The target is a putative bacterial transcriptional regulator, or one domain of it: MNIEKIRKRYIPMSETMFYILFSLQEERHGYAIMQYVRKLTKERIILGAGTIYQSLGKLESDGLIIHVKEIDRKKIYAITDTGEQILLEEAQRIKEIYHIVEGLL

The starting design is an 86-residue minibinder: GEEEREKMLKENEKEVKALLKALREEFKGTALEAEVEAFIAQNIRDAAAMPYEQLAYVLDFQIGMVKSYIKDMRKLLAEIRRRGGN

Co-folded model of the target and the binder:
């Protein structure tokens, strides 16, 4: 899949997908993703197993993350160069939105 | 195939129920009871929202997560008790 199709599919990104992809800038298995996002968002977002399973499947299928290794039957994932590019483009979009609404805050 | 997926689903449903029951019982009456109940409720709701075709695999993934969660909660409870809590 080319980068333009990936941009159309993932930008704008859902909040859940954003934090899962963000968490995979380091190698993590599913439980570690849940714990990291929970801590990062101060308990606002507690991801369920099904949501993580579906998100990882989609991200891997589209090449934004890869299965790096398996430890104790836990698949370890990490972001790819493509995933990092899309994450940064979405972060830039969010930054632009923030600057537009900053005067209201 | 479908037959193998249905067998996996039934086996995983049984294991998830047993794990969540054990988790609830182990932390009942402790300082962590409320947190554990919230975790159980969230995972039940999340799994119930998944497409039936994916459910066997979702539950397999959930089994792994619950086992890791139990290990972490045991460590946390031990630390709470070391500091004089419940």
């Amino acid at each position: 899949m080319n980068i333009e199709k990936i941009r159309k599919r993932y930008i704008p990104m859902s909040e859940t997908m954003f934090y899962i992809l963000f968490s995979l800038q380091e190698e993590r298995h599913g439980y570690a993703i849940m714990q990291y996002v929970r801590k990062l968002t101060k308990e606002r977002i507690i991801l369920g197993a099904g949501t993580i399973y579906q998100s990882l499947g989609k991200l891997e299928s589209d090449g934004l993350i890869i299965h790096v290794k398996e430890i104790d039957r836990k698949k370890i994932y990490a972001i790819t160069d493509t995933g990092e590019q899309i994450l940064l483009e979405e972060a830039q979009r969010i930054k632009e939105i923030y600057h537009i609404v900053e005067g209201l805050l | 195939g479908e037959e193998e997926r249905e067998k996996m689903l039934k086996e995983n449903e049984k294991e998830v129920k047993a794990l969540l029951k054990a988790l609830r019982e182990e932390f009942k009456g402790t300082a962590l009871e409320a947190e554990v109940e919230a975790f159980i409720a969230q995972n039940i709701r999340d799994a119930a929202a998944m497409p039936y075709e994916q459910l066997a695999y979702v539950l397999d993934f959930q089994i792994g997560m619950v086992k890791s969660y139990i290990k972490d909660m045991r460590k946390l409870l031990a630390e709470i008790r070391r500091r004089g809590g419940n």

The site spans two helical stretches of the target, one bearing G30, Y31, M34, Q35 and R38, the other A49, G50, I52, Y53, Q54 and L56, together with nearby loops and the strand residue K74. From its second helix, the binder hydrogen-bonds through D46 to the target backbone at G50 and T51. Its third helix lays V58, F61 and M65 against largely nonpolar surface, while S68, Y69 and D72 gather around target Y31.

All structures and binding outcomes described here come from computation, not from measurement. Each variant is made from the working design, the best so far, and replacements always refer to binder residues.

In the presence of F39L+Q42M+F61H+S68A, predicted binding appears greatly diminished. Binder F61 packs against target G30, A49, I52, Y53 and L56, whereas the smaller, more polar histidine reaches only A49 and Y53. L39 gives up target M34, and M42 and A68 lose hydrogen bonds to the target's I46 backbone and K74, respectively. Any of these losses could contribute.

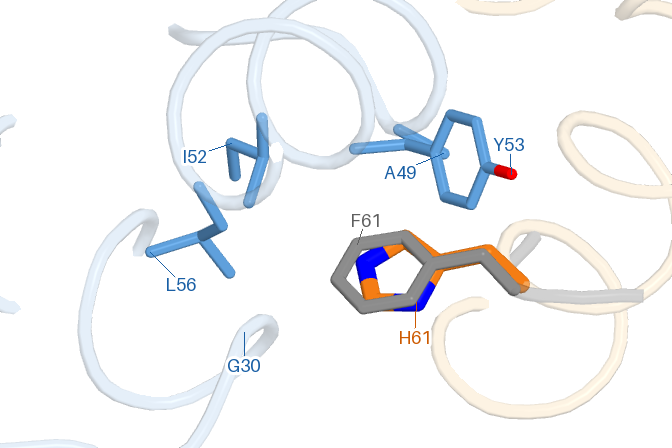
F61H beside target G30, A49, I52, Y53 and L56, with the old side chain gray, the new one orange and target residues blue. Only one of the repeated predictions is pictured each time, with dashes for its possible hydrogen bonds; the text goes by what most predictions agree on, which may be fewer bonds.

Modelling places E35L+D46M+F61I+M65S far below the working design, with no reliable bound arrangement. Methionine cannot reproduce the hydrogen bonds of binder D46, and serine offers little of the nonpolar surface that M65 presents to target Y31, M34 and I52. Polar anchoring and packing probably suffer together.

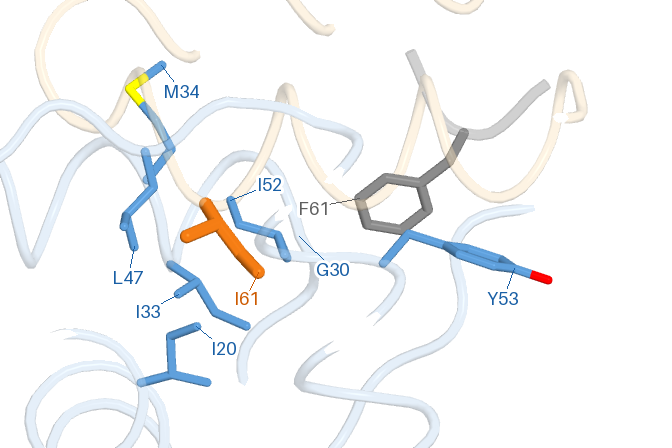
F61I, overlaid on the earlier design's pose, near target G30, M34, I52 and Y53.

For the F39M+D46Y+Y57F+F61L variant, predicted affinity declines steeply, and its position on the target is uncertain. A bulky tyrosine may fit poorly where binder D46 approaches the target backbone, and leucine lacks the flat face of F61, though neither effect is isolated.

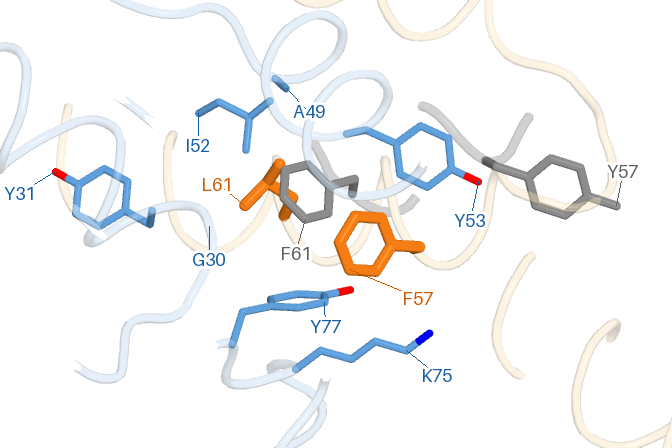
F61L and Y57F with target G30, A49, I52 and Y53.

Between S68Y and the working design, the computed result is roughly a tie. The tyrosine keeps serine's contact with target Y31 and its hydrogen bond to K74, and adds packing against H29 and K74. The position evidently has room for a ring but gains little from it, so the serine stays.

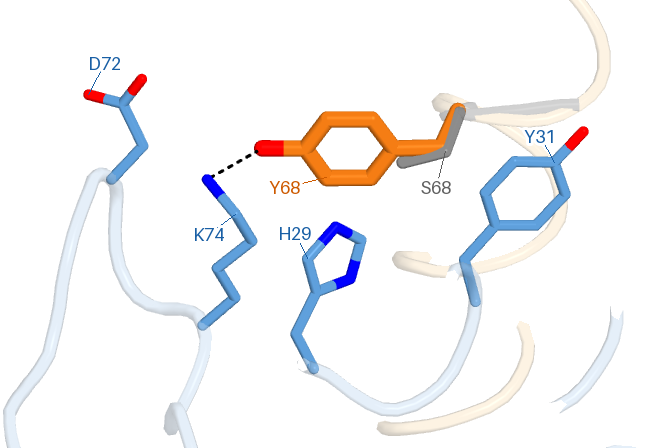
S68Y among target H29, Y31, D72 and K74.

With D46E+V58F+F61Y+D72Q, modelled binding appears much weaker, and no dependable pose emerges. The added hydroxyl at binder position 61 might be hard to accommodate near target I52 and L56, but three other interface side chains change with it.

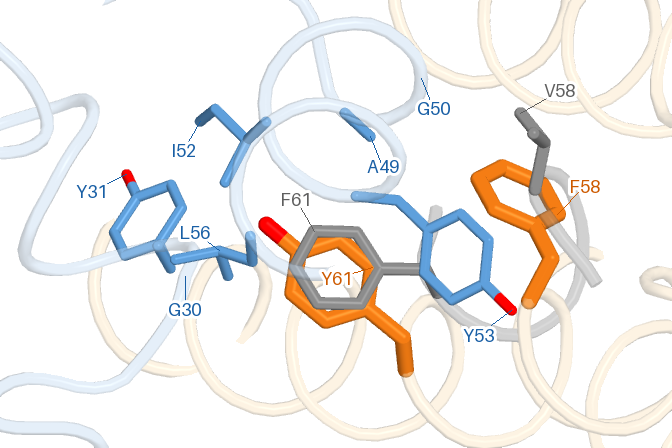
F61Y and V58F near target A49, G50, I52, Y53 and L56.

The prediction puts M65F above the working design. Phenylalanine touches the same target residues as methionine: G30, Y31, M34, A49 and I52. A broad, rigid ring plausibly fills this hollow better than a flexible chain. Elsewhere, binder D72 gains a hydrogen bond to target Q35 and D46 packs against T51, while V58 loses touch with G50. M65F is carried forward.

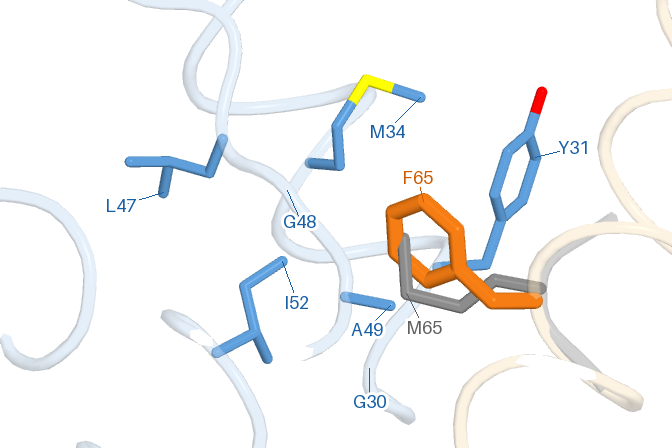
M65F surrounded by target G30, Y31, M34, A49 and I52.

For E35D+Q42E+V58I+F61L, expected affinity falls sharply, and the binder cannot be placed with confidence. Shortening binder E35 may break its salt bridge to target R38, and leucine again replaces the ring that spans target G30, I52 and Y53.

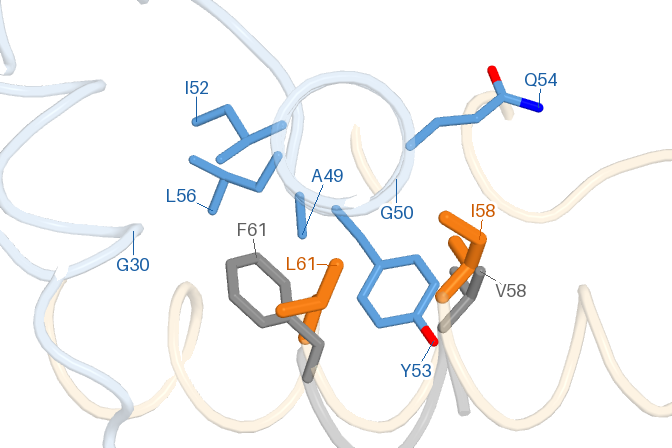
F61L and V58I, superimposed on the earlier design's pose, with target G50, I52, Y53 and L56.

Comparing S68D with the working design gives a near tie in predicted binding. Aspartate still contacts target Y31 and turns the hydrogen bond with K74 into a salt bridge. The cost of stripping water from the charges may offset their attraction, and the replacement is not kept.

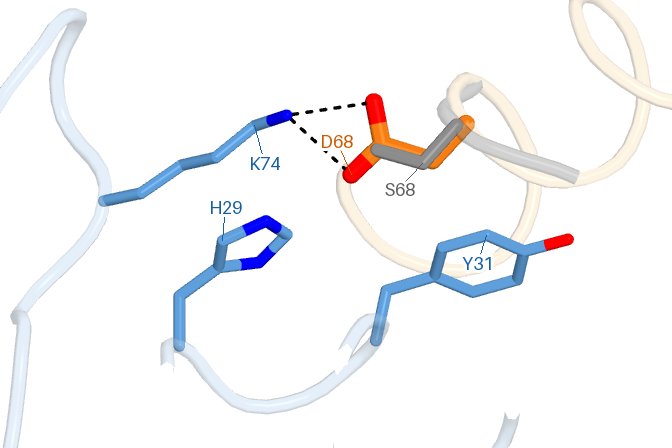
S68D with target H29, Y31 and K74.

In the presence of E33D, computed binding appears essentially unaffected. Neither acid makes a lasting contact with the target from this position in the second helix, and E33 remains.

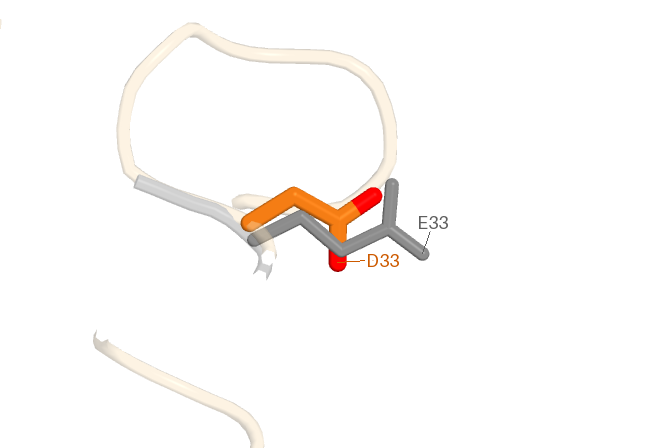
E33D, with no target residue close enough to be drawn.

Modelling places D46E+Q54K+Y69E+D72N about level with the working design. Binder E46 preserves the hydrogen bonds to target G50 and T51, and N72 those to Y31 and Q35. Binder E69 hydrogen-bonds to target Y31 and pairs with R38, while K54 only grazes the target. Against this, binder Q42, Y57 and F61 each lose some contact. The polar positions seem to accept substitutes that preserve hydrogen bonding, but none is adopted.

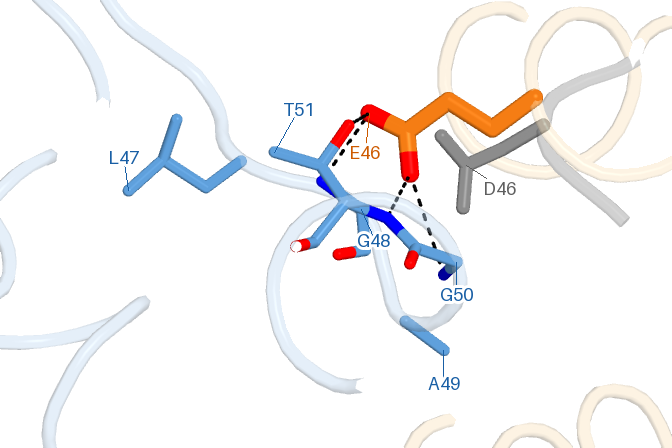
D46E alongside target G48, A49, G50 and T51.

For the M50I+F61A+F65Y+Y69I variant, predicted affinity drops heavily, leaving no trustworthy pose. Alanine removes the ring at binder position 61, and tyrosine brings a hydroxyl to the largely nonpolar hollow beside target M34. Both could disrupt central packing, as could the loss of binder Y69 from target Y31.

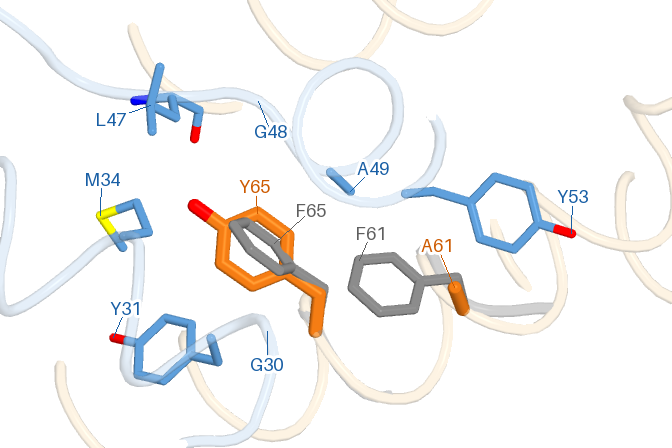
F65Y and F61A, overlaid on the earlier design's pose, near target Y31, M34, A49 and Y53.

Between D46N+V58I+F61R+Y69V and the working design, a large predicted advantage goes to the working design. The variant has no well-defined placement. Arginine puts a charge where binder F61 meets target I52 and L56, a likely penalty, although the other replacements may share the cause.

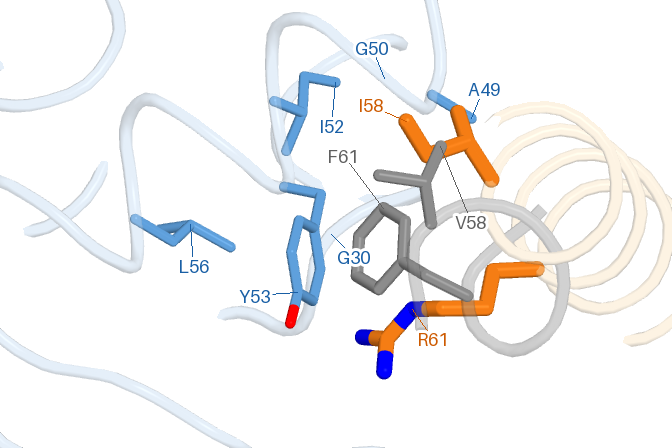
F61R and V58I, superimposed on the earlier design's pose, with target G50, I52, Y53 and L56.

With Y57L+V58A+F65M+K67Q, modelled binding appears greatly diminished. The replaced residues keep their partners, but binder L57 and A58 offer target Y53 less surface, and position 65 reverts to the less favored methionine. Binder D46 also loses its hydrogen bonds to target T51 while gaining one to the A49 backbone. Thinner packing is a plausible explanation.

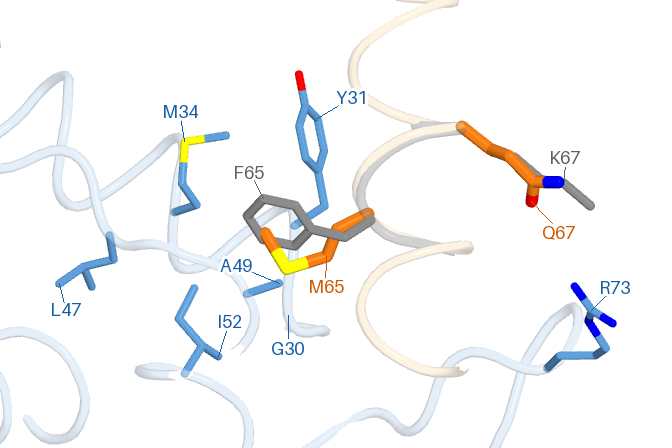
F65M and K67Q with target Y31, M34, I52 and R73.

The prediction ranks Y52K+E53D+V58F+G64Q above the working design. Where valine touches only target Y53, F58 also covers A49 and G50, whose minimal side chains leave room for a ring. Binder Q64 reaches target R73 and K74, which glycine does not, and should also favor the helix. Binder K52 and D53 make no lasting target contact, and Q42 and N43 lose their hydrogen bonds to the target backbone. Credit cannot be divided, and all four replacements are carried forward.

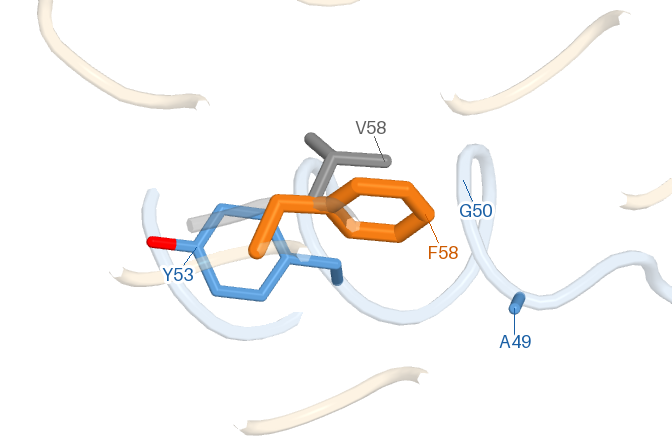
V58F against target A49, G50 and Y53.

For F58W, expected affinity declines. Tryptophan contacts the same target A49, G50 and Y53, so the contacts alone do not explain the loss. The larger ring may simply sit less well on this surface, and F58 stays.

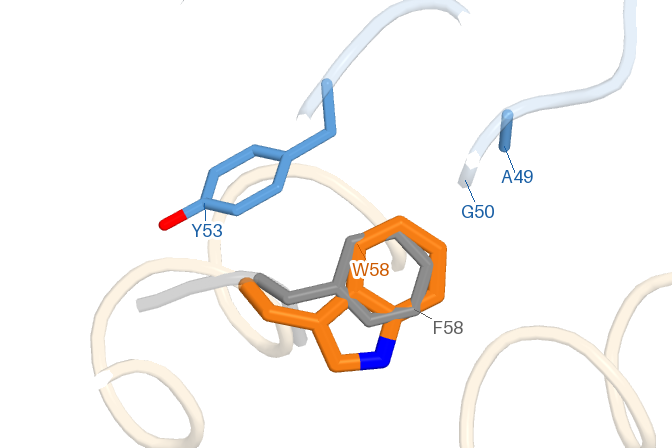
F58W beside target A49, G50 and Y53.

Comparing E35R+F58M+Q64D+F65I with the working design, the computed advantage lies with the working design. Binder M58 no longer reaches target A49, I65 loses I52, and D64 loses R73 despite its complementary charge. Binder R35 makes no lasting contact. The shorter reach of the nonaromatic side chains fits a preference for phenylalanine at 58 and 65.

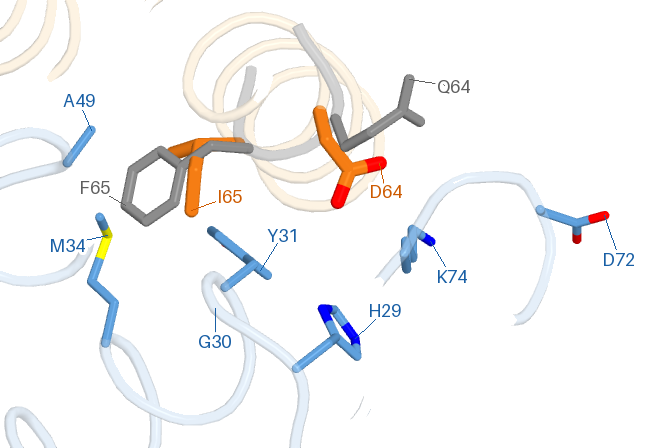
F65I and Q64D with target G30, Y31, M34, A49 and K74.

In the presence of F58H+F61I+S68V+D72Y, predicted binding appears severely reduced, with no convincing pose. Two phenylalanines flanking target Y53 give way to a polar ring and a branched chain, and binder D72 no longer supplies its carboxylate to target Y31 and Q35. The damage may be spread across both regions.

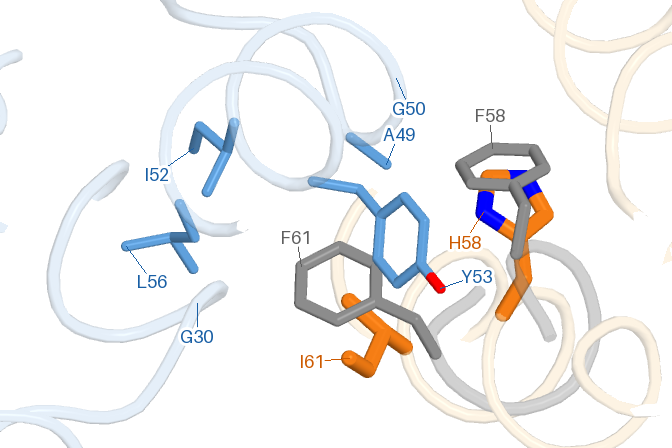
F61I and F58H near target A49, G50, I52 and Y53.

Modelling puts D46G+Y57F+F61V+F65L far below the working design and cannot settle on a bound position. Glycine has no side chain to bond with the target backbone at A49 and G50, while valine and leucine probably underfill the space held by the two binder rings.

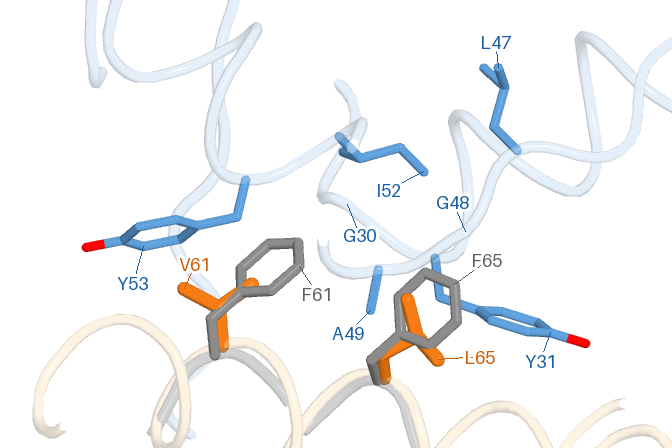
F65L and F61V, overlaid on the earlier design's pose, with target Y31, A49, I52 and Y53.

For E35Q+F58L+Y69N+D72G, predicted affinity declines sharply, and the pose is unresolved. Binder F61 and F65 remain, so they do not appear sufficient on their own. Leucine reduces the surface offered to target Y53, and the replacements at 69 and 72 remove a ring and a hydrogen-bonding group from beside target Y31.

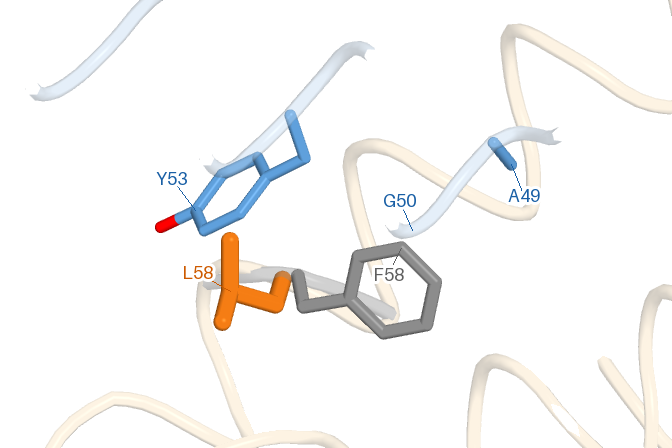
F58L, superimposed on the earlier design's pose, near target A49, G50 and Y53.

The best design overall carries Y52K+E53D+V58F+G64Q+M65F, has a confidently modelled interface, and is predicted to bind far better than the starting design: GEEEREKMLKENEKEVKALLKALREEFKGTALEAEVEAFIAQNIRDAAAMPKDQLAYFLDFQIQFVKSYIKDMRKLLAEIRRRGGN

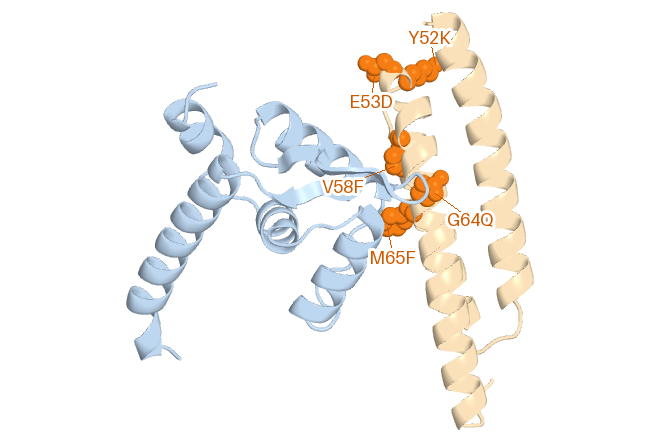
The final complex, with the target pale blue, the binder pale orange and the side chains that differ from the start as orange spheres.

Against this target, the predictions favor a row of phenylalanines at binder positions 58, 61 and 65, covering the nonpolar surface from target Y53 across A49 and I52 to Y31 and M34. The evidence is most direct at 65, where phenylalanine alone improves on methionine, and at 58, where it outperforms tryptophan, although its introduction there accompanies other changes. Every variant lacking F61 fares far worse, but each also carries other replacements.

Around these rings, the predictions favor hydrogen-bonding side chains: an acid at binder position 46 for the target backbone near G50, and aspartate or asparagine at 72 for target Y31 and Q35. Binder Y69 packs against target Y31, with glutamate tolerated in one combination, and Q64 reaches target R73 and K74. Position 68 accepts serine, tyrosine or aspartate without clear gain. The changes to avoid, on these predictions, are shrinking the central rings or making them polar, enlarging 58 to tryptophan, and stripping the hydrogen-bonding groups from 46 and 72.